# Redesigning a minibinder against a DUF2124 protein

The surface this binder covered was a largely hydrophobic patch of helices and loops, edged by strands and a scattering of charged side chains. It belonged to a DUF2124 domain-containing protein from the TACK group, and the binder lay across it with three helices.

Target sequence: MASRRLICSGKGVVGLTRCFKDLISKLNLSKESKITFFGTPAVCLPFIELLAYAIRDVTNNMVFVPGVSIDMAVKLKPIEGYGYQIGEKADPHNSDVVVLLGGLAMPISKLTVEDIIDVVNKVLKRGGYILGVGFMGIFDQTGWSYRVPFTYILDCYCEVKAEAIQMVGVE

Starting binder: DDDDDDKRKKVIEALKPIRSLMRIILRKLVKLDEDDDDDEEKEALEAIMNELMTIAIPLEPYLVDNGDDDDDDFFEELLYSQ

Predicted complex (target, then binder):
């Protein structure tokens, strides 16, 4: 069976950012390295901005591609005292790292794993790395985890708290 | 179709404030962690974040499911609302 090894664990958004920073540090990148994130512009983008912030000391050469639309790629820019935001059009080609956000793998996106592999092959340098960042095991649920040659997969699990409260003695 | 354009507009209008709230919460979570503050506040913000995602995730595909319409309009609309 496929070999899997736990590298890092943590809770919530903080655990996500700490583990992401640790995974990136293992790749021995330089300040000239290019990292390109793929994700959806509403749900994934806030997390992509957070992830860029977490690794800001590694490189500032970071690009965001909405969905698989390479021609719509934009730079991730640091804003003093604020964080990261999208900026001007940018070139995602010759990336040292590609980060795929789990929103792409949702069945309703109608993206096939072949669509993702094809765009990654256009963007990623020979010998570059592919990271997955998803929620609730989406890459495993969709089978992408063993069809995409991920270097690392970072899974975040969200817990929903539910409480039932009985109203007693209310007037 | 006028109906499809109206639905797309409503979805975009709903996603913009949700994305803004998500950004605010995420930035606050990072600041609380950098300040080594109480885990209870972090857990409360994480729970709110999960509820925002539960609302937003089903909405994004509606812009893709509007038939053959240009998906680039969805990206451009959200891009300009940064």
């Amino acid at each position: 069976m496929a070999s899997r090894r736990l590298i890092c664990s943590g809770k919530g958004v903080v655990g996500l950012t700490r583990c992401f920073k640790d995974l990136i540090s293992k790749l021995n990148l330089s300040k000239e390295s290019k990292i390109t994130f793929f994700g959806t512009p509403a749900v994934c983008l806030p997390f992509i901005e957070l992830l860029a912030y977490a690794i800001r000391d590694v490189t500032n050469n970071m690009v965001f591609v909405p969905g698989v639309s390479i021609d719509m790629a934009v730079k991730l820019k640091p804003i003093e005292g604020y964080g990261y935001q999208i900026g001007e059009k940018a070139d995602p080609h010759n990336s040292d790292v590609v980060v795929l956000l789990g929103g792409l793998a949702m069945p309703i996106s109608k993206l096939t794993v072949e669509d993702i592999i094809d765009v990654v092959n256009k963007v990623l340098k020979r010998g570059g790395y592919i990271l997955g960042v998803g929620f609730m095991g989406i890459f495993d649920q969709t089978g992408w985890s063993y069809r995409v040659p991920f270097t690392y997969i970072l899974d975040c699990y969200c817990e929903v708290k539910a409480e039932a409260i009985q109203m007693v003695g209310v007037e | 179709d006028d109906d499809d354009d109206d639905k797309r507009k409503k979805v975009i209008e709903a996603l913009k404030p949700i994305r803004s709230l998500m950004r605010i919460i995420l930035r606050k979570l990072v600041k609380l962690d950098e300040d080594d503050d109480d885990d209870e506040e972090k857990e409360a913000l994480e729970a709110i974040m999960n509820e925002l995602m539960t609302i937003a995730i089903p909405l994004e595909p509606y812009l893709v499911d509007n038939g053959d319409d240009d998906d680039d309009d969805f990206f451009e609309e959200l891009l300009y609302s940064q």

All structures here were computer models, and all binding outcomes were predictions drawn from them rather than measurements. Each swap changed a binder residue, and each variant was compared with the template, the best design up to that point.

## 1. E34K + F74W + L78F + L79A

In helix 3, Leu78 rested on the target's Pro41 and Ala42, and Leu79 on its Val74 and Ile86. Phe74 had no steady contact, and Glu34 in helix 1 only grazed the target's Tyr53 and Arg56.

When it came to these swaps, predicted binding got worse. Phe78 kept the leucine's partners and neither Lys34 nor Trp74 engaged, while Ala79 scarcely reached the target's Ile86. The lost packing at 79 was a plausible cause, though it was not tested alone.

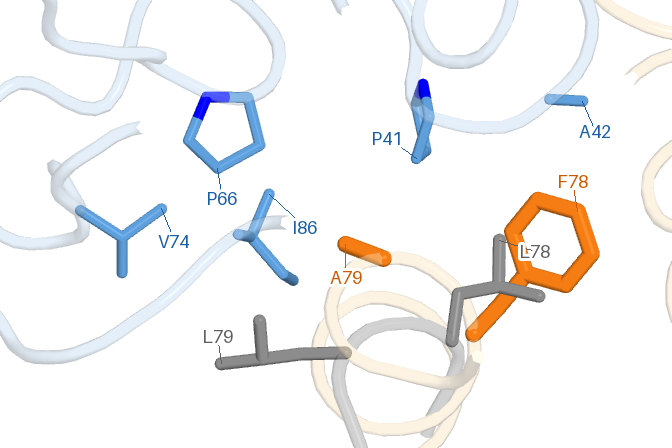
L79A and L78F near the target's Pro41, Ala42, Val74 and Ile86, with old side chains gray, new ones orange and target residues blue. The close-ups each come from a single predicted structure, whose polar contacts are dashed; the text goes by what most predictions agree on, which may be fewer bonds.

## 2. D72R + F74Y

Asp72, in helix 3, brushed the target's Ser69 and Met72, while Phe74 had no regular partner.

The predicted consequence was stronger binding, and this variant became the template. Arg72 formed a salt bridge with the target's Asp71 and lay against its Met72, whereas Tyr74 made no steady contact. Replacing an acid with a base beside a target carboxylate was the likelier explanation, although the swaps came together.

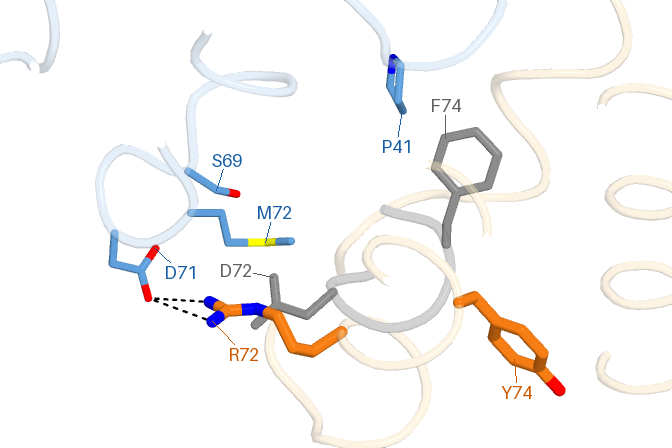
D72R and F74Y with the target's Pro41, Ser69, Asp71 and Met72.

## 3. R23K

Arg23, in helix 1, lay on the target's Pro46 and made a salt bridge with its Glu49.

In the models, R23K appeared to compromise binding. Lysine kept both interactions. Elsewhere, the binder's Gln82 gained contacts, while its Glu46 lost packing on the target's Gly12 and a hydrogen bond to the Val13 backbone. The local contacts did not explain the result, but charge alone was evidently not enough.

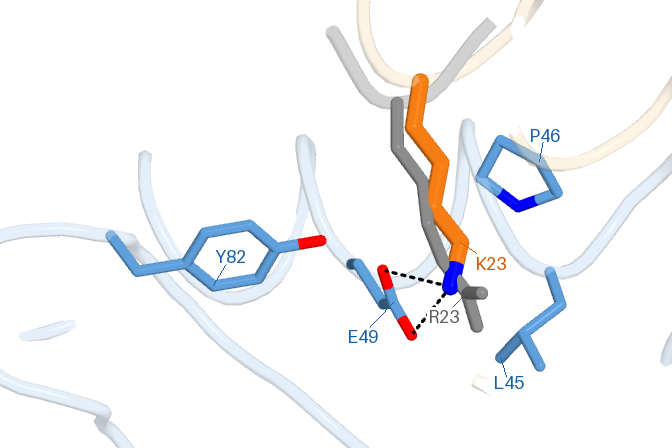
R23K beside the target's Pro46 and Glu49.

## 4. R23K + L29F + E60L + F75Y

Arg23 paired with the target's Glu49, Leu29 touched its Val13, and Phe75 its Pro41 and Met72. Glu60, in helix 2, hydrogen-bonded to the target's Thr40 and the backbone of Ala42 and Val43.

The modelled interaction suffered badly, and no reliable binding mode emerged. Leucine cannot make the hydrogen bonds of Glu60, which made that swap a suspect, but R23K had already been unfavorable by itself.

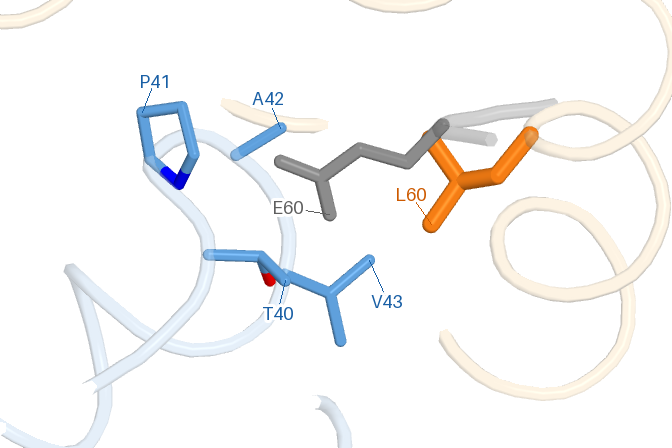
E60L, laid onto the template's pose, with the target's Thr40, Ala42 and Val43.

## 5. I57V

Ile57, in helix 2, sat against the target's Val43 and Met106.

If I57V were made, binding would be expected to stay about the same. Valine reached the same partners, so the extra carbon of isoleucine seemed dispensable. The template kept Ile57.

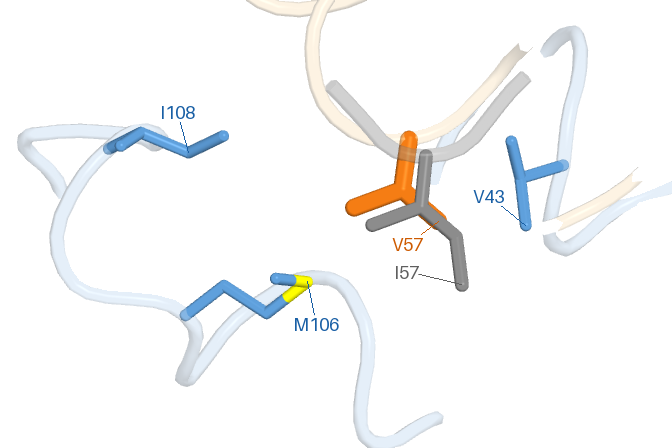
I57V next to the target's Val43 and Met106.

## 6. M22R + L26M + R72K + Q82R

In helix 1, Met22 and Leu26 covered the target's Pro46 and Phe47, reaching its Val43 and Val13 respectively. Arg72 paired with the target's Asp71, and the terminal Gln82 skimmed its Gln85.

With these swaps, predicted binding got much worse, and the binder could not be placed with confidence. Arg22 would bring a charge into the hydrophobic center, a likely penalty, though the other swaps may have contributed.

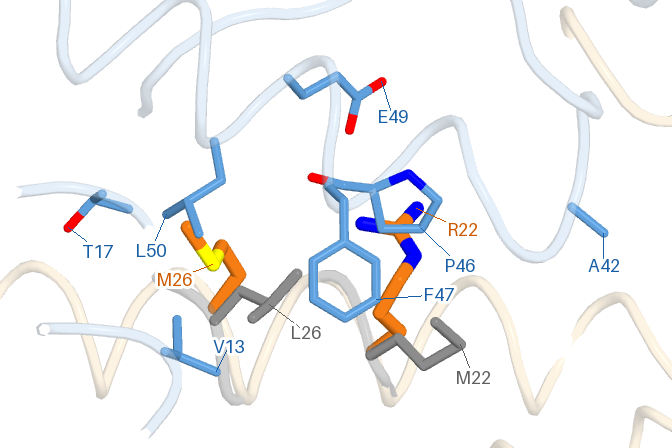
L26M and M22R, superimposed on the template's pose, with the target's Val13, Pro46 and Phe47.

## 7. R72Q

Arg72 bridged to the target's Asp71 and leaned on its Met72.

The computed consequence was weaker binding, despite some new contacts elsewhere. Gln72 kept the packing but offered Asp71 only a neutral hydrogen bond. This single swap suggested that the positive charge mattered here.

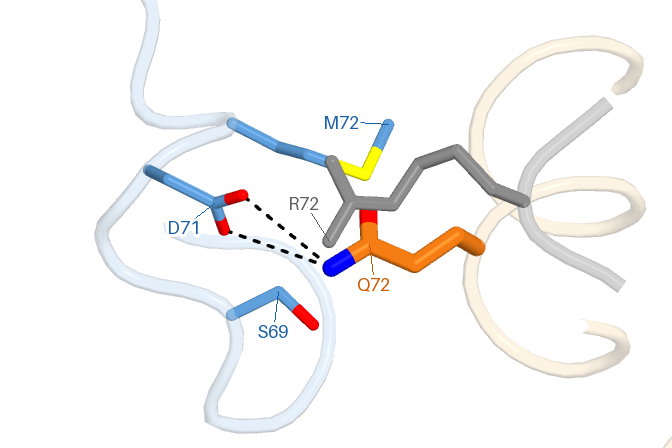
R72Q with the target's Ser69, Asp71 and Met72.

## 8. L29F + I57V

Leu29, in helix 1, touched the target's Val13, and Ile57 its Val43 and Met106.

The models indicated that this pair severely compromised binding. Both new residues kept those partners, but the binder's Asp33 lost contact with the target's Val14. Since I57V alone had been neutral, Phe29 was the probable culprit, perhaps too bulky to let the helix settle.

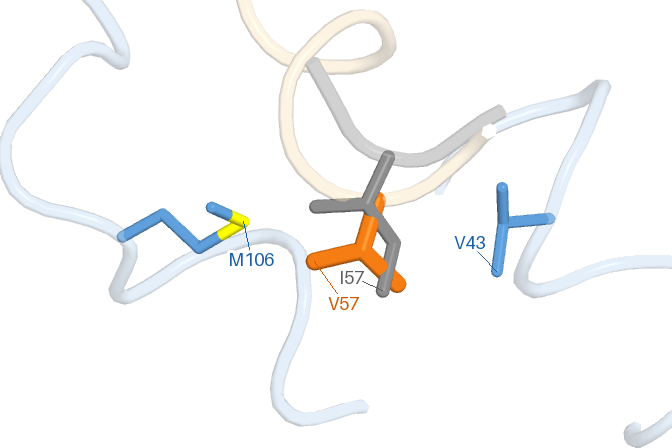
I57V against the target's Val43 and Met106.

## 9. E34I + E46I + R72I + L78D

Glu46, in helix 2, touched the target's Gly12 and Val13 and hydrogen-bonded to the latter's backbone. Glu34 grazed the target's Tyr53, Arg72 paired with its Asp71, and Leu78 covered its Pro41 and Ala42.

The predicted interaction suffered heavily, leaving no trustworthy pose. Isoleucine could supply neither the hydrogen bond nor the salt bridge, and Asp78 would put a charge on a nonpolar spot. Any of these might have been responsible.

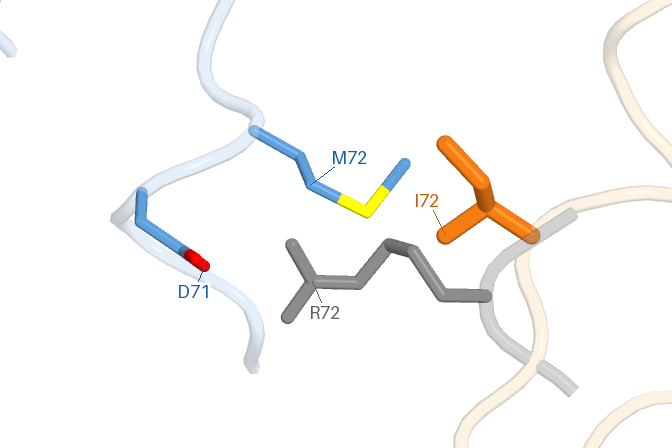
R72I, overlaid on the template's pose, near the target's Asp71 and Met72.

## 10. M49L

Met49, in helix 2, packed against the target's Phe47.

If M49L were made, binding would probably improve, according to the models, and Leu49 was carried forward. It only lightly touched the target's Val13 and Phe47, and the binder's Glu46 slipped off Gly12, so contacts did not account for the gain. A less flexible hydrophobic residue may have steadied the binder itself.

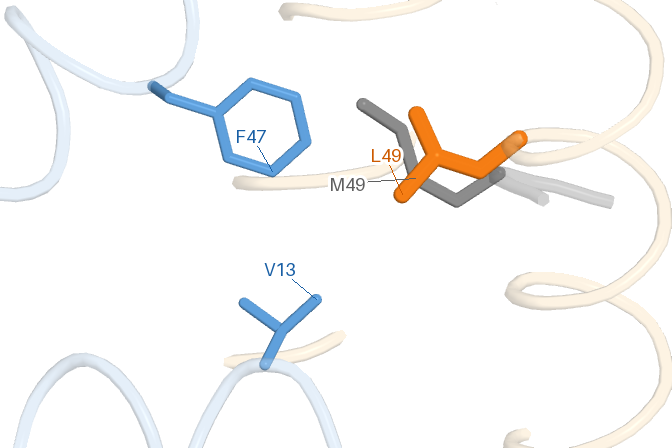
M49L facing the target's Val13 and Phe47.

## 11. L15I + R19L

In helix 1, Leu15 rested on the target's Ala42. Arg19 lay along its Ala42 and Pro46 and hydrogen-bonded to the Pro41 backbone.

For this pair, predicted binding got worse. Ile15 hardly reached Ala42, and Leu19 kept only its Ala42 contact. The binder's Met22 also came away from the target's Val43 and Pro46, suggesting that this stretch of helix had loosened through either swap or both.

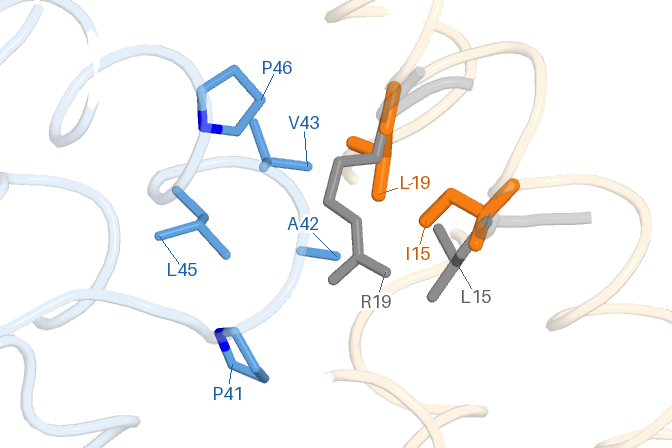
R19L and L15I with the target's Pro41, Ala42 and Pro46.

## 12. E46M + L49N

Glu46 hydrogen-bonded to the backbone of the target's Val13, and Leu49 sat lightly against its Val13 and Phe47.

The predicted consequence was greatly weakened binding. Met46 merely brushed Val13, Asn49 merely brushed Phe47, and the binder's Leu26 lost Val13 too. Trading a hydrogen-bonding group for a nonpolar one, and the reverse beside Phe47, probably mismatched both spots.

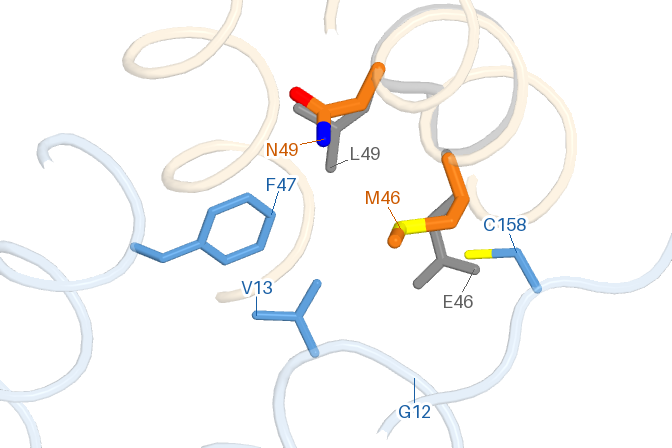
E46M and L49N near the target's Gly12, Val13 and Phe47.

## 13. L26F

Leu26 nestled among the target's Val13, Pro46, Phe47 and Leu50.

In the calculations, L26F appeared to compromise binding severely. Phenylalanine touched the same residues, but amid gains elsewhere the binder's Val30 lost the target's Leu50, and its Asp65 lost a hydrogen bond to the target's Ser69. The ring was probably too large for the site and shifted the binder.

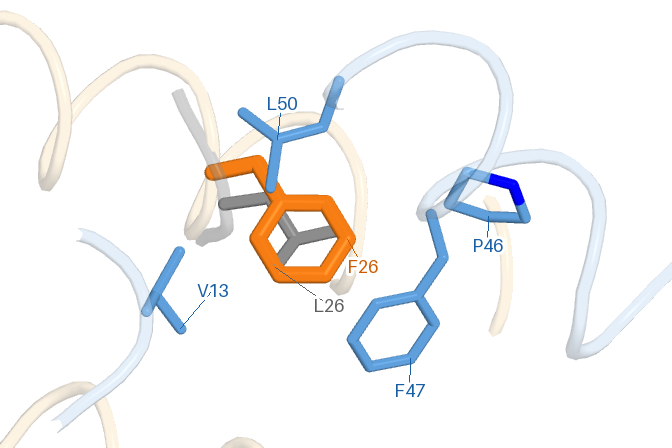
L26F among the target's Val13, Pro46, Phe47 and Leu50.

## 14. R19Q + L29A + E51T + R72E

Arg19 bonded to the target's Pro41 backbone, Leu29 touched its Val13, and Arg72 paired with its Asp71. Glu51, in helix 2, made no steady contact.

The modelled interaction suffered greatly. Gln19 bonded to the backbone of Pro41 and Ala42, Ala29 still met Val13, and Thr51 stayed out of contact. Glu72, however, put a negative charge beside Asp71. Repulsion would fit the earlier results at 72, though it need not explain the whole loss.

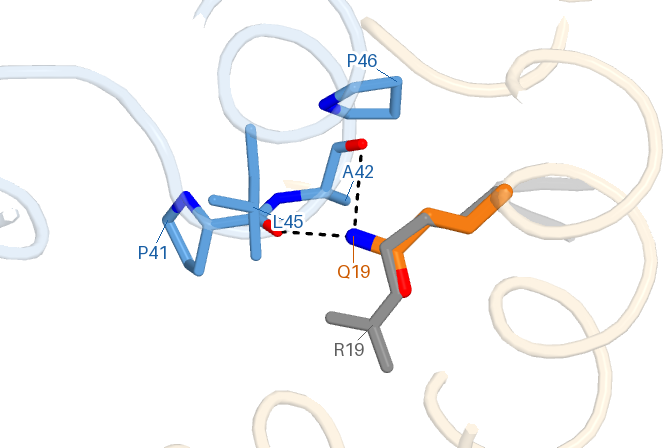
R19Q with the target's Pro41, Ala42 and Pro46.

## 15. L26F + E51V + E60L + Y80H

Leu26 filled the site by the target's Phe47, and Glu60 bonded to its Thr40, Ala42 and Val43. Tyr80, in helix 3, lay on the target's Val74 and Ile86, while Glu51 had no partner.

If these swaps were made, binding would be expected to fall sharply, and no convincing pose was found. L26F had been damaging alone, so this said little about the others.

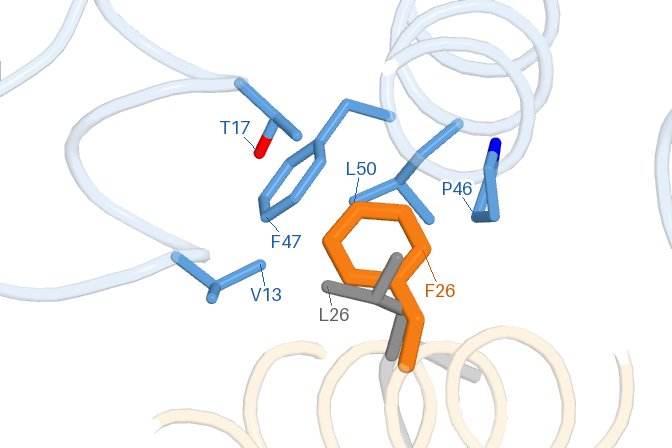
L26F, placed in the template's pose, with the target's Val13, Pro46, Phe47 and Leu50.

## 16. M22E + L26M + F75I + L79W

Met22 and Leu26 covered the target's Pro46 and Phe47. Phe75 and Leu79 shared its Pro41 and Pro66, with Phe75 also reaching Met72 and Leu79 reaching Phe64 and Ile86.

Here predicted binding got far worse, with no dependable placement. As in variant 6, a charge at 22 seemed ill suited to the nonpolar surface, but both variants also carried L26M, and this one reshaped helix 3 as well.

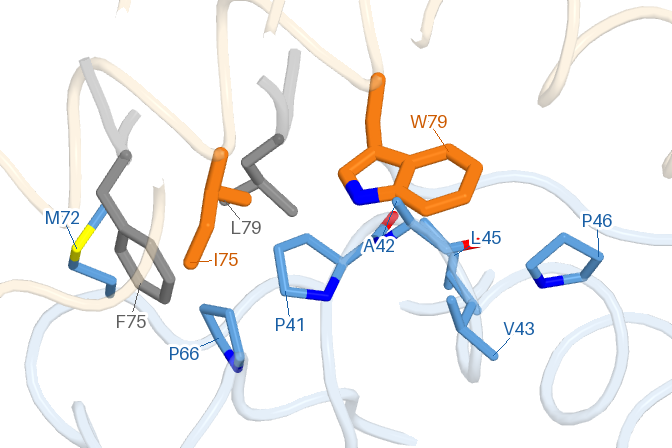
L79W and F75I, laid onto the template's pose, with the target's Pro41, Pro66 and Met72.

## 17. D3E + N50K + T54A + P61Q

In helix 2, Pro61 rested on the target's Ile108 and Asn50 grazed its Cys158. Asp3 and Thr54 had no steady contacts.

The computed consequence was stronger binding, and all four swaps entered the template. Gln61 hydrogen-bonded to the target's Met106 backbone, Lys50 just reached its Glu159, and Glu3 and Ala54 stayed clear. The binder's Ile57 moved from Met106 to the target's Leu104. The new bond may have helped, as may the better helix formers at 54 and 61, but no swap was isolated.

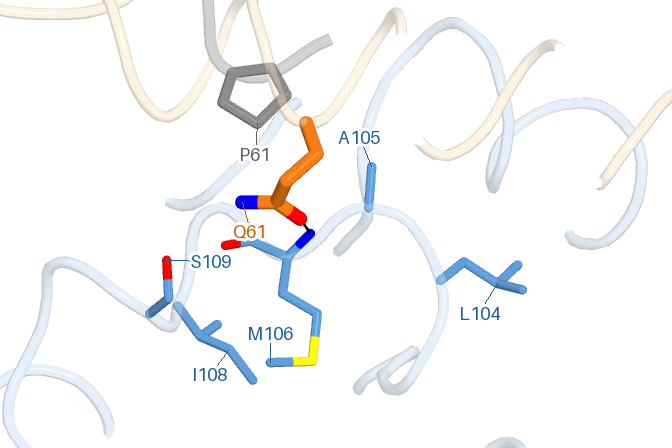
P61Q beside the target's Met106 and Ile108.

## 18. M53L + E60K + Q61R + L79M

Met53, in helix 2, touched the target's Phe47, and Leu79 its Phe64 and Ile86. Glu60 bonded to the target's Thr40, Ala42 and Val43, and Gln61 to its Met106 backbone.

By the models, these swaps appeared to damage binding badly, and the pose became uncertain. Lysine cannot accept hydrogen bonds as Glu60 could, a plausible cause among several.

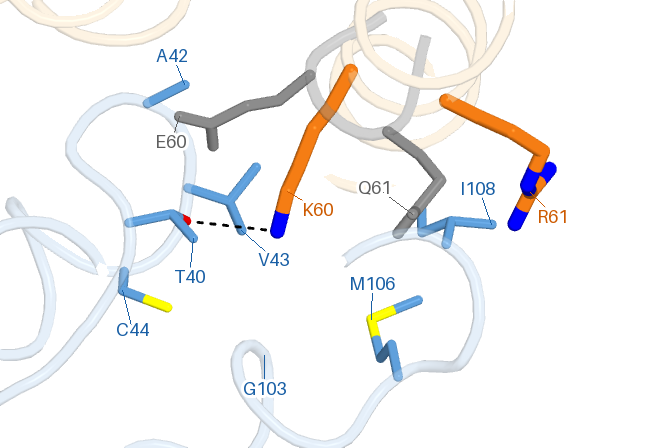
E60K and Q61R with the target's Thr40, Ala42, Val43 and Met106.

## The final design and what the target wants

Variant 17 was the best overall, carrying D3E + M49L + N50K + T54A + P61Q + D72R + F74Y. Its interface was modelled with confidence, and it was predicted to bind far better than the start.

Final binder: DDEDDDKRKKVIEALKPIRSLMRIILRKLVKLDEDDDDDEEKEALEAILKELMAIAIPLEQYLVDNGDDDDRDYFEELLYSQ

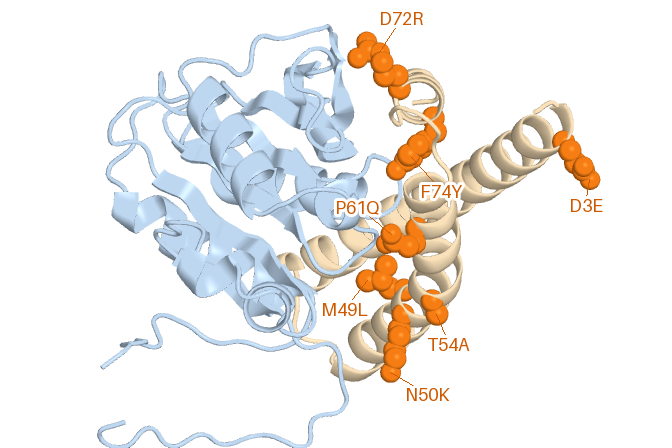
The final complex, with the target pale blue, the binder pale orange and side chains that differ from the start as orange spheres.

The predictions favored nonpolar side chains of moderate size over the target's Val13, Val43, Pro46, Phe47 and Leu50, supplied by the binder's Met22, Leu26, Leu29, Val30, Met53 and Ile57. Valine also served at 57, and leucine beat methionine at 49. In helix 3, Phe75, Leu78 and Leu79 extended this cover from the target's Pro41 toward Phe64 and Ile86.

Around that center, the models favored specific polar partners, most clearly Arg72 for the target's Asp71 and Arg23 for its Glu49. The binder's Arg19, Glu46, Glu60 and Gln61 hydrogen-bonded to the target's backbone, though none was changed alone. Every variant that replaced Glu60 lost its pose.

The predictions argued against phenylalanine at 26 or 29, lysine at 23 and loss of the positive charge at 72. Less directly, they discouraged charges at 22 or 78, a small residue at 79 and nonpolar replacements for the backbone-bonding side chains.